# Design review: a nanobody against an ArnR1-like protein

The target is the ArnR1-like winged helix-turn-helix domain-containing protein from candidate division MSBL1.

Target sequence: MRRSKYEVVRDILALAGERSSLSKSKIKRKVGLNYTQVEKYISHLQDKGILLEGREGNPETKYKVSEKGRELKEKLDDVTDYL

Starting nanobody, numbered sequentially along the chain: QVQLVESGGGLVQPGGRLRLSCAASGFIQVPAPFQWYRQSPGTERELVAAINTEAYGPDYGDSVKGRFTISRDNAKTTVYLEMNSLKPEDTATYYCSAPVEFRKYWGRGTQVTVSS

The two are predicted to dock like this:
Amino acid sequence: MRRSKYEVVRDILALAGERSSLSKSKIKRKVGLNYTQVEKYISHLQDKGILLEGREGNPETKYKVSEKGRELKEKLDDVTDYL
Amino acid sequence: QVQLVESGGGLVQPGGRLRLSCAASGFIQVPAPFQWYRQSPGTERELVAAINTEAYGPDYGDSVKGRFTISRDNAKTTVYLEMNSLKPEDTATYYCSAPVEFRKYWGRGTQVTVSS
């Protein structure tokens, strides 16, 4: 059974607990996406201002969840309670 | 086509203040999200501040929270970074940036130097 786009986004945002930063590698591994999917989700989430590049870096860029992204995660978690 | 141009950098003493501006052309309005980054030589570029639509509050890097404020003008054609209580560690080139149609656009940067 395939996850909805909202479930995938919720899973991505859940990785950004407390002080965790996100990387493409972490998202790929933990959410179970291929690199093409990771690129598309990150690109969309950046375009909507849900993810921000926190620090451009070696070996890879780290992403932060924005204030908008945090609020979205709360709303997605709330919706999950009805399912 | 998108162009971002920073201005307002300069030399200030510790405890001073500066206001940076970022003019955006090629848009009807400044995109949301819109960000300020900074980079010192030998370091990685880091997020300073970000603004989204009016429905959401801004985001700040931990080292500048409470000292810097990001805002937009009413016409939404210019984004500002108000910098207060400046410290030597704030010395960097400051860049504005925006993702537009899945591409990231950058300005050329404006230098801020905080020194006695």
């Amino acid at each position: 059974m395939r996850r909805s786009k909202y479930e995938v986004v919720r899973d991505i945002l859940a990785l950004a607990g407390e002080r965790s930063s996100l990387s493409k590698s972490k998202i790929k591994r933990k959410v179970g996406l291929n690199y093409t999917q990771v690129e598309k989700y990150i690109s969309h989430l950046q375009d909507k201002g849900i993810l921000l590049e926190g620090r451009e870096g070696n070996p890879e860029t780290k992403y932060k969840v924005s204030e908008k992204g945090r609020e979205l995660k709360e709303k997605l978690d709330d919706v999950t309670d009805y399912l | 086509q998108v162009q971002l141009v920073e201005s307002g950098g300069g030399l200030v003493q510790p405890g001073g203040r500066l206001r940076l501006s970022c003019a955006a052309s090629g848009f009807i309005q400044v995109p949301a999200p819109f960000q300020w980054y900074r980079q010192s030589p030998g370091t990685e570029r880091e997020l300073v501040a970000a603004i989204n639509t009016e429905a959401y509050g801004p985001d700040y890097g931990d080292s500048v929270k409470g000292r810097f404020t990001i805002s937009r003008d009413n016409a939404k054609t210019t984004v500002y970074l108000e910098m207060n209580s400046l410290k030597p560690e704030d010395t960097a080139t400051y860049y504005c940036s925006a993702p537009v149609e899945f591409r990231k656009y950058w300005g050329r940067g404006t230098q801020v130097t905080v020194s006695s």

All structures and binding outcomes here are computed predictions, not measurements.

## CDR2 and its neighbors

Trial 1 mutates the binder's Gln35 to Thr in CDR1 and Tyr56 to Val in CDR2, and scores far below the starting design, which remains the incumbent. Gln35 originally rests against target Leu52, a strand residue, while Tyr56 lies against the helical Lys68 and Glu71. The variant has no reliable modelled pose. Both replacements are shorter and branch near the backbone, so they may fail to reach those surfaces.

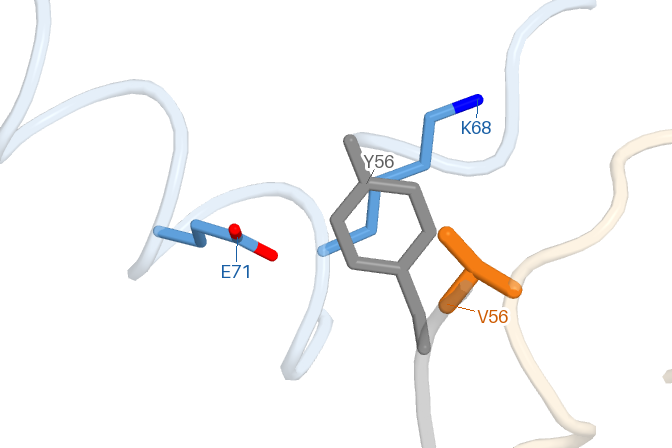
Tyr56 to Val beside target Lys68 and Glu71, with the old side chain in gray, the new one in orange and target residues in blue. Here and below, any dashes link polar atoms that lie close in one sampled model; only those that persist from model to model count as bonds in the text.

Trial 2, Ala50 to Met with Gly57 to Tyr, is predicted to impair binding severely. In the incumbent these small CDR2 residues sit by the target, Ala50 against its Leu52 and Gly57 just grazing its Glu67. Added bulk could push the surfaces apart, though the variant's placement is too uncertain to show this.

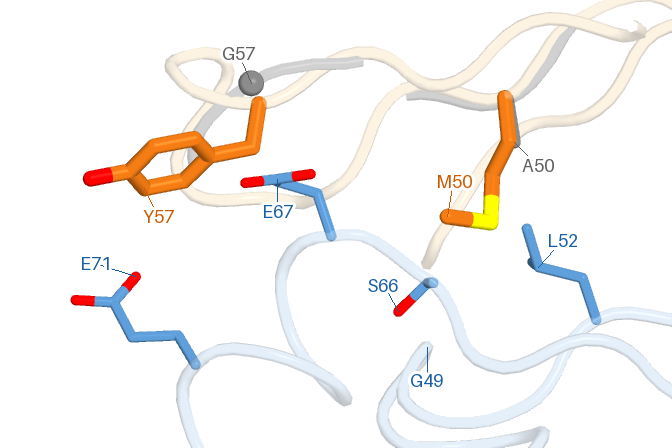
Ala50 to Met and Gly57 to Tyr, overlaid on the earlier pose near target Leu52, Ser66 and Glu67.

Trial 3 pairs Asp59 to Asn in CDR2 with Lys104 to Ser in CDR3 and ranks much lower. Asp59 touches target Leu52, Ser66 and Glu67, hydrogen bonding to the Glu67 backbone despite their like charges. Lys104 forms a salt bridge with target Glu53. Asn should ease the repulsion, but Ser cannot keep the bridge. With no dependable pose, the two effects cannot be weighed.

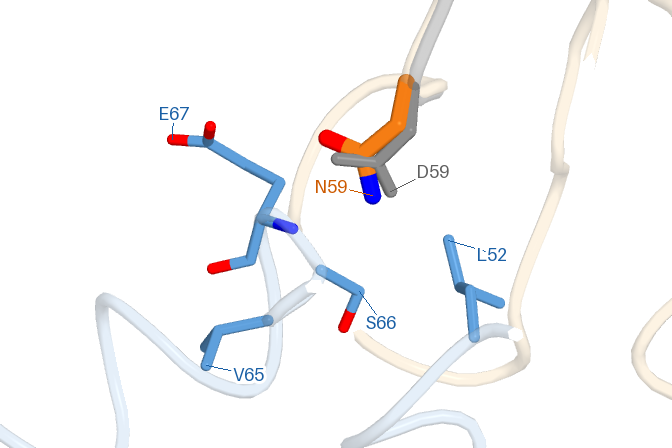
Asp59 to Asn, overlaid on the earlier pose among target Leu52, Val65, Ser66 and Glu67.

## CDR3 and the target's helices

Trial 4 changes Tyr56 to Arg and, in CDR3, Pro99 to Lys, giving a far poorer predicted binder. Pro99 sits against target Gln46 and Asp47 in the incumbent, and the variant cannot be placed with confidence. Lys might seem to suit Asp47, but it gives up proline's rigidity, while Arg would bring positive charge toward target Lys68. Either could be costly.

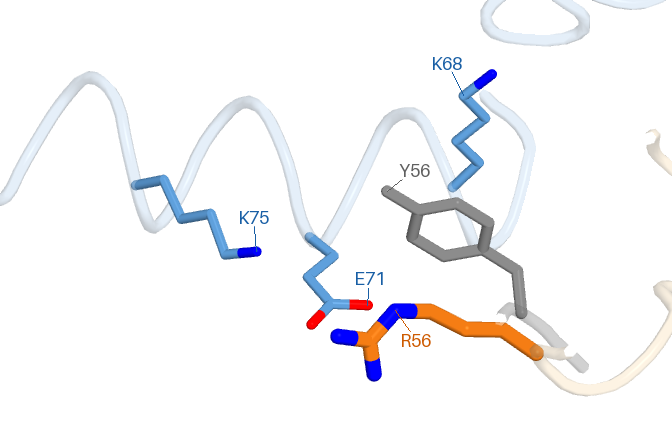
Tyr56 to Arg, overlaid on the earlier pose near target Lys68, Glu71 and Lys75.

In trial 5, Tyr56 to Arg comes with Phe102 to Leu, and the pair scores far below the incumbent. Phe102 in CDR3 covers target Ser43, His44 and Asp47, and its backbone hydrogen bonds to Asp47. No trustworthy pose emerges. The Arg shared with trial 4 is a reasonable suspect, although it is not tested alone.

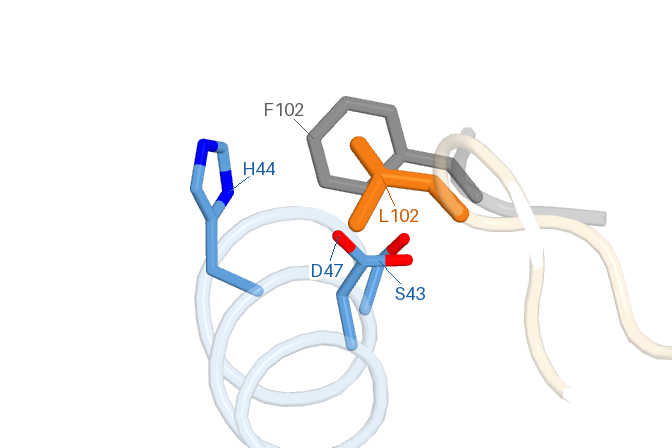
Phe102 to Leu, overlaid on the earlier pose beside target Ser43, His44 and Asp47.

Trial 6, Pro99 to His with Phe102 to Glu, is predicted to improve binding, and both mutations enter the incumbent. His99 stays against target Gln46 and adds a hydrogen bond that proline's side chain cannot make. Glu102 keeps the contact with target Ser43 and the backbone bond to Asp47, but covers less of the helix and puts two acids close together. Elsewhere, binder Asn52 settles against target Gly49, and binder Glu46 loses its packing with target Arg55. The new hydrogen bond may outweigh the costs, but the gain belongs to the pair.

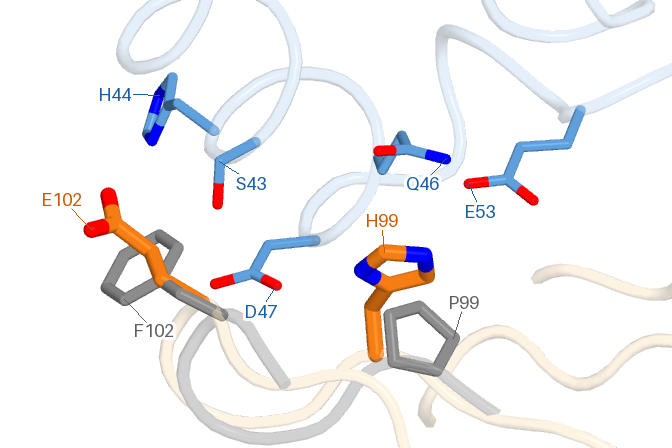
Pro99 to His and Phe102 to Glu, with target Ser43, His44, Gln46 and Asp47.

Trial 7 makes Val30 to Ser in CDR1 and Glu102 to Asp, and ranks about level with the incumbent, so neither is kept. Position 30 has no lasting target contact with either residue. Asp102 gains a hydrogen bond to target Ser43 while retaining both the backbone bond to Asp47 and the nearby like charge. The extra bond brings no evident net benefit.

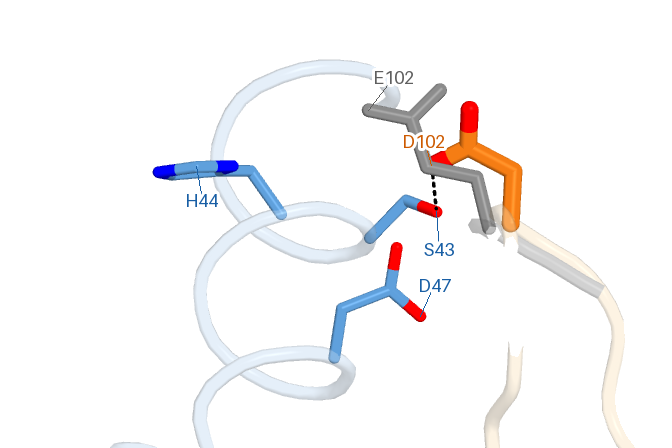
Glu102 to Asp beside target Ser43, His44 and Asp47.

With His99 to Asp and Val100 to Thr, trial 8 ranks far lower. Asp99 still touches target Gln46 but no longer hydrogen bonds to it, and Thr100 only brushes target Asp47, as Val does. Binder Glu102 also loses its backbone bond to Asp47. One interpretation is that another acid near Asp47 shifts the loop away from the helix.

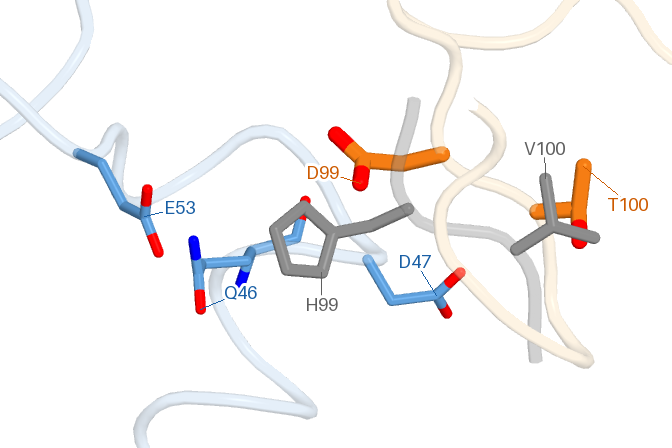
His99 to Asp and Val100 to Thr, with target Gln46, Asp47 and Glu53.

## The surface from target Gly49 to Arg70

Trial 9 introduces Asn52 to Tyr and Asp59 to Ser, both in CDR2, and yields a much poorer predicted binder. Asn52 hydrogen bonds to the backbone of target Gly49 and touches both Gly49 and Lys68. In this incumbent, Asp59 also has a salt bridge to target Arg70. The variant's pose is unresolved, but Tyr may be too large at 52 and Ser too small to cover the surface at 59.

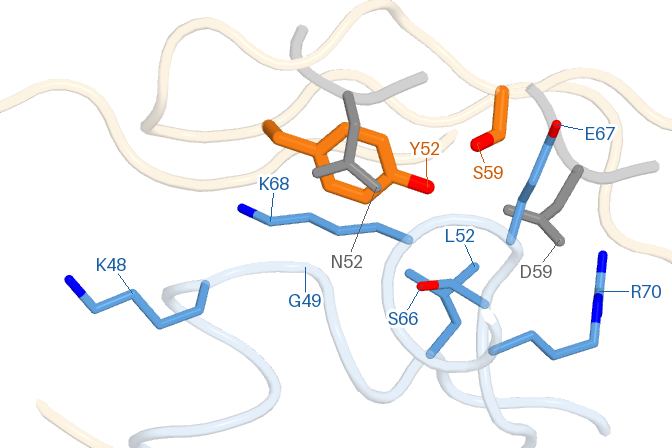
Asn52 to Tyr and Asp59 to Ser near target Gly49, Leu52, Glu67, Lys68 and Arg70.

Gly57 to Ser and His99 to Asp, in trial 10, are predicted to impair binding sharply. Gly57 has only glancing contact with target Glu67, whereas His99 supplies the hydrogen bond to target Gln46. The new contacts cannot be read reliably. The result agrees with trial 8 in disfavoring Asp99, though losing glycine's flexibility could also matter.

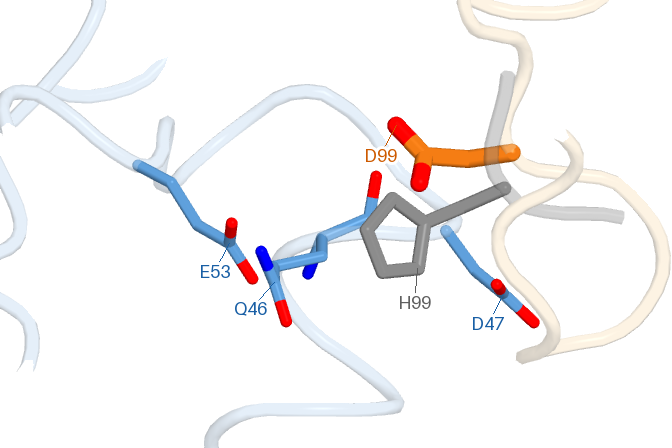
His99 to Asp, overlaid on the earlier pose near target Gln46, Asp47 and Glu53.

Trial 11 combines Asp59 to Ser with Lys104 to Val and scores far below the incumbent. Neither replacement can keep the old salt bridges, to target Arg70 and Glu53 respectively, and the model finds no convincing arrangement. As in trial 3, both positions change at once, so the value of Lys104 is suggested without being established.

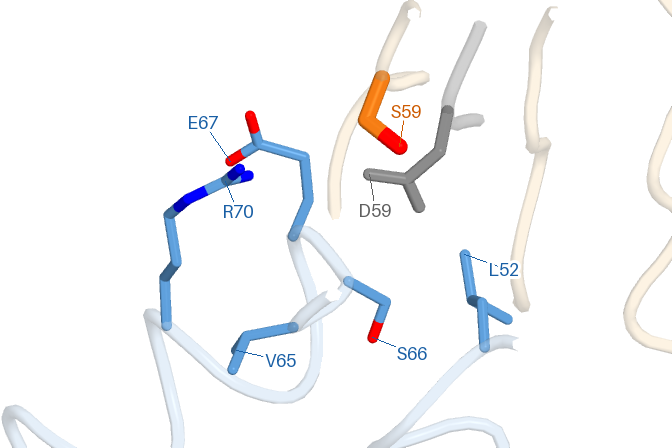
Asp59 to Ser among target Leu52, Ser66, Glu67 and Arg70.

## The loops around target Asp47 and Leu52

Trial 12 changes Pro33 to Val in CDR1 and Val100 to Tyr in CDR3, ranks higher and becomes the incumbent. Direct contacts hardly change: Val33 meets target Gly49 as Pro does, and Tyr100 only skims target Asp47. Nearby, binder Ala32 gains contact with target Lys48, and binder Glu54 forms a salt bridge with target Lys68. The charge of Glu102 is no longer close to Asp47, while Asn52 loses its packing against Gly49. The benefit may come from the loops resettling, and cannot be assigned to either mutation alone.

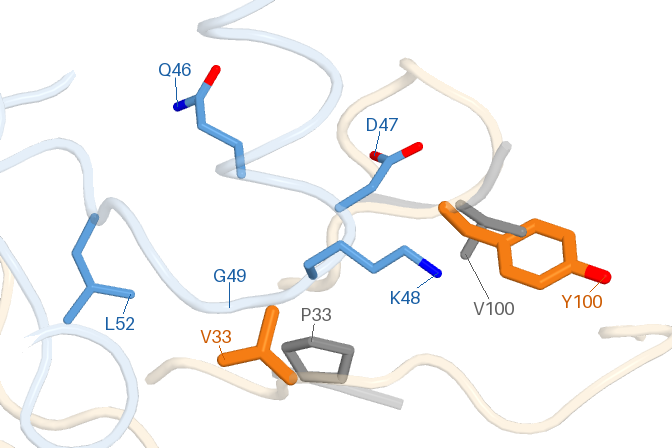
Pro33 to Val and Val100 to Tyr, with target Asp47, Lys48 and Gly49.

Trial 13, Ala50 to Val with Glu102 to Asp, produces a far poorer predicted binder. The incumbent has Ala50 against target Leu52 and Glu102 on target Ser43 and Asp47, while the variant has no credible pose. Since Asp102 is tolerated in trial 7, albeit in an earlier design, suspicion falls on Val50. Even modest extra bulk may crowd Leu52.

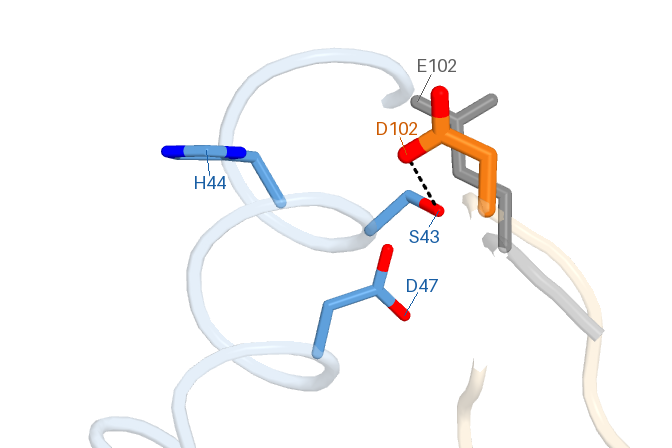
Glu102 to Asp near target Ser43, His44 and Asp47.

Trial 14 takes Ala50 to Tyr and His99 to Arg, and ranks much lower. Tyr50 lies against target Leu52 and Ser66 and hydrogen bonds to the Gly49 backbone. Arg99 trades the hydrogen bond with target Gln46 for one with Ser43 and a salt bridge to Asp47. These contacts look attractive, but binder Asn52 loses touch with target Lys68, and binder Asp59 with target Ser66. The larger side chains may gain their contacts by displacing their neighbors.

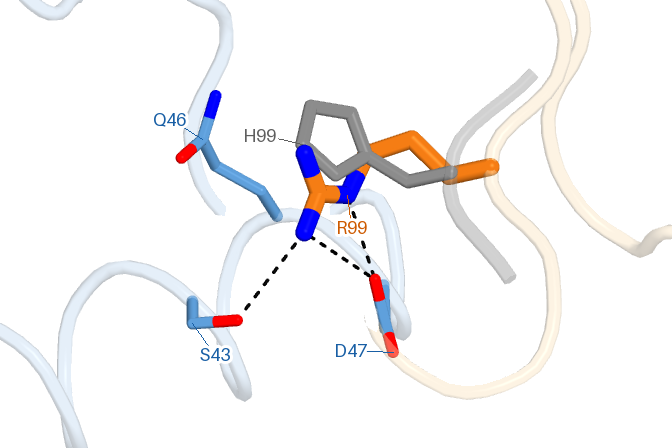
His99 to Arg beside target Ser43, Gln46 and Asp47.

## The charged rim of the site

In trial 15, Asp59 to Lys and Glu102 to Ile are predicted to impair binding greatly. Asp59 sits near both Glu67 and Arg70 of the target, so reversing its charge may simply exchange one repulsion for another. Ile would replace the polar side chain against target Ser43 with a hydrophobic one. Without a secure pose, the cause stays open.

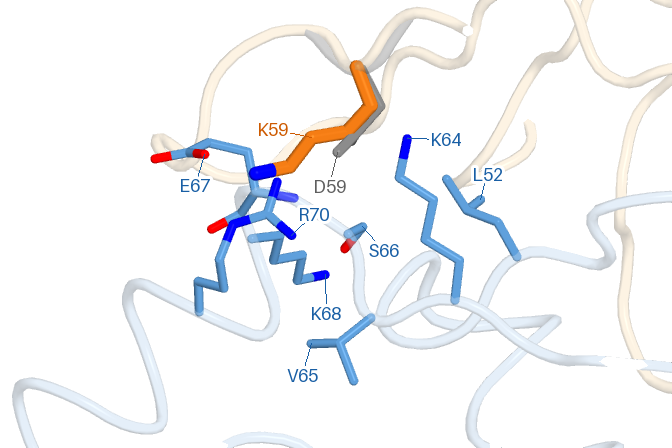
Asp59 to Lys, overlaid on the earlier pose near target Leu52, Lys64, Glu67 and Arg70.

Trial 16 moves a charge within CDR2, through Asn52 to Asp and Asp59 to Asn, and scores below the incumbent. Asp52 forms a salt bridge with target Lys68 but gives up the hydrogen bond to the Gly49 backbone. Binder Glu54 loses its own bridge to Lys68, suggesting that the two acids compete. Asn59 preserves the old packing and hydrogen bond and removes the repulsion with target Glu67, at the price of the Arg70 bridge.

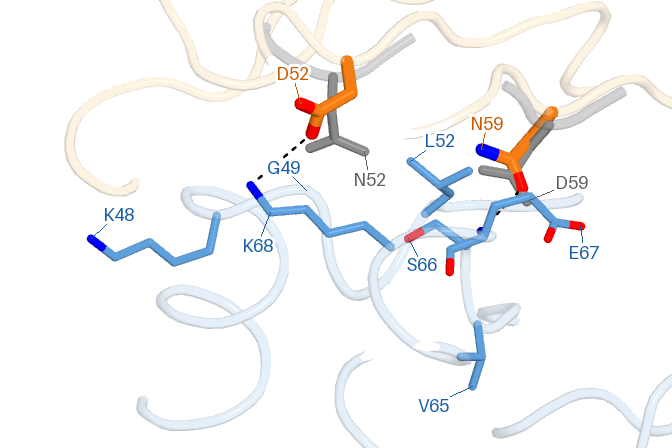
Asn52 to Asp and Asp59 to Asn, with target Gly49, Leu52, Glu67 and Lys68.

Trial 17 pairs Ala32 to Tyr with His99 to Asp and ranks far lower. Ala32 in CDR1 rests on target Lys48, where a large ring may not fit, and His99 bonds to target Gln46. The variant's position on the target is uncertain. Asp99 has now fared badly with three different partners, which strengthens the inference against it.

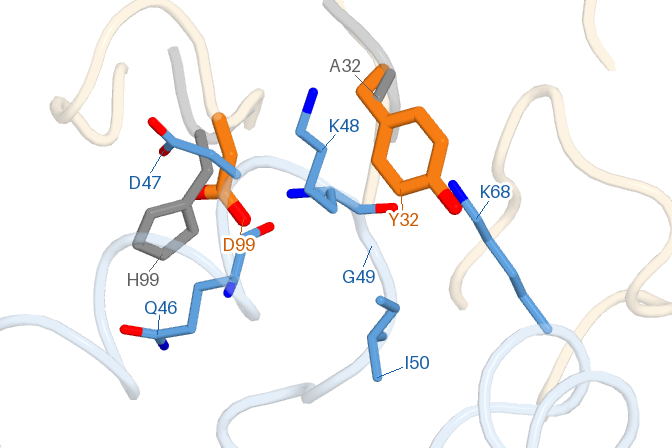
Ala32 to Tyr and His99 to Asp, overlaid on the earlier pose near target Gln46, Asp47 and Lys48.

Trial 18 makes Asp59 to Tyr and, in CDR3, Glu101 to His; the result is a better predicted binder, and both are kept. Tyr59 lies against target Leu52 and Lys64, giving up Asp's contacts with Ser66, Glu67 and Arg70 along with the like-charge repulsion. An aromatic ring plausibly suits the leucine and the lysine's hydrocarbon stem. His101 keeps the backbone bond to target Asp47 while removing an acid from that loop. Binder Tyr37, Leu47 and Glu54 gain packing against target Glu56, Glu53 and Lys68 respectively, and Glu102 leaves target Ser43. Either mutation, or both, could account for the gain.

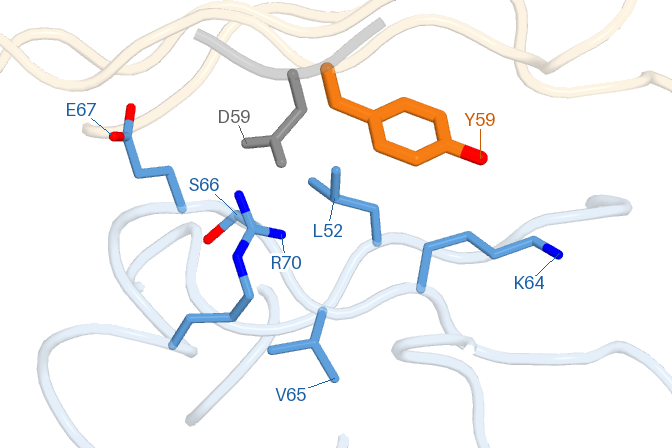
Asp59 to Tyr among target Leu52, Lys64, Glu67 and Arg70.

## The whole interface

The trial 18 design is the best overall, ranking far higher than the start with a confidently predicted interface. It carries Pro33 to Val, Asp59 to Tyr, Pro99 to His, Val100 to Tyr, Glu101 to His and Phe102 to Glu.

Final sequence: QVQLVESGGGLVQPGGRLRLSCAASGFIQVPAVFQWYRQSPGTERELVAAINTEAYGPYYGDSVKGRFTISRDNAKTTVYLEMNSLKPEDTATYYCSAHYHERKYWGRGTQVTVSS

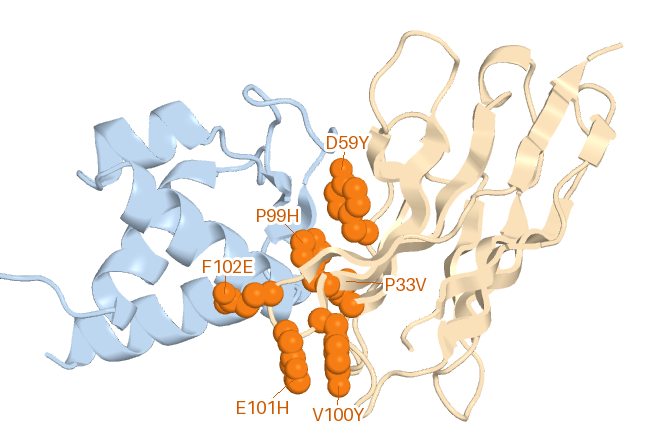
The final complex, with the target in pale blue, the binder in pale orange and side chains that differ from the start as orange spheres.

At the target's Gln46 and Asp47, the predictions favor a CDR3 that bonds to Asp47 through the backbone of residues 100 to 102, with His99 hydrogen bonding to Gln46. Side chains at 100 to 102 have some latitude, whereas every variant with Asp, Lys or Arg at 99 ranks far lower.

Around target Leu52, they favor a small Ala at binder position 50 and an aromatic Tyr at 59, with Gln35 alongside. Larger residues at 50, and Ser, Asn or Lys at 59, appear only in poorer predicted binders. Compact Ala32 and Val33 meet target Lys48 and Gly49. Target Lys68 is best served by neutral Asn52, acidic Glu54 and aromatic Tyr56, avoiding a second acid at 52 and Val or Arg at 56.

The binder's framework residues Tyr37, Leu47 and Arg45 hydrogen bond to the backbone of target Glu53, Gly54 and Glu56, though no trial tests them, and a positive Lys104 complements those two glutamates. Because all mutations come in pairs, each positional preference is an inference. Overall, the predictions favor side chains that fit while preserving the backbone bonds to Asp47, and disfavor added bulk or charge that costs neighboring residues their hold on Lys68.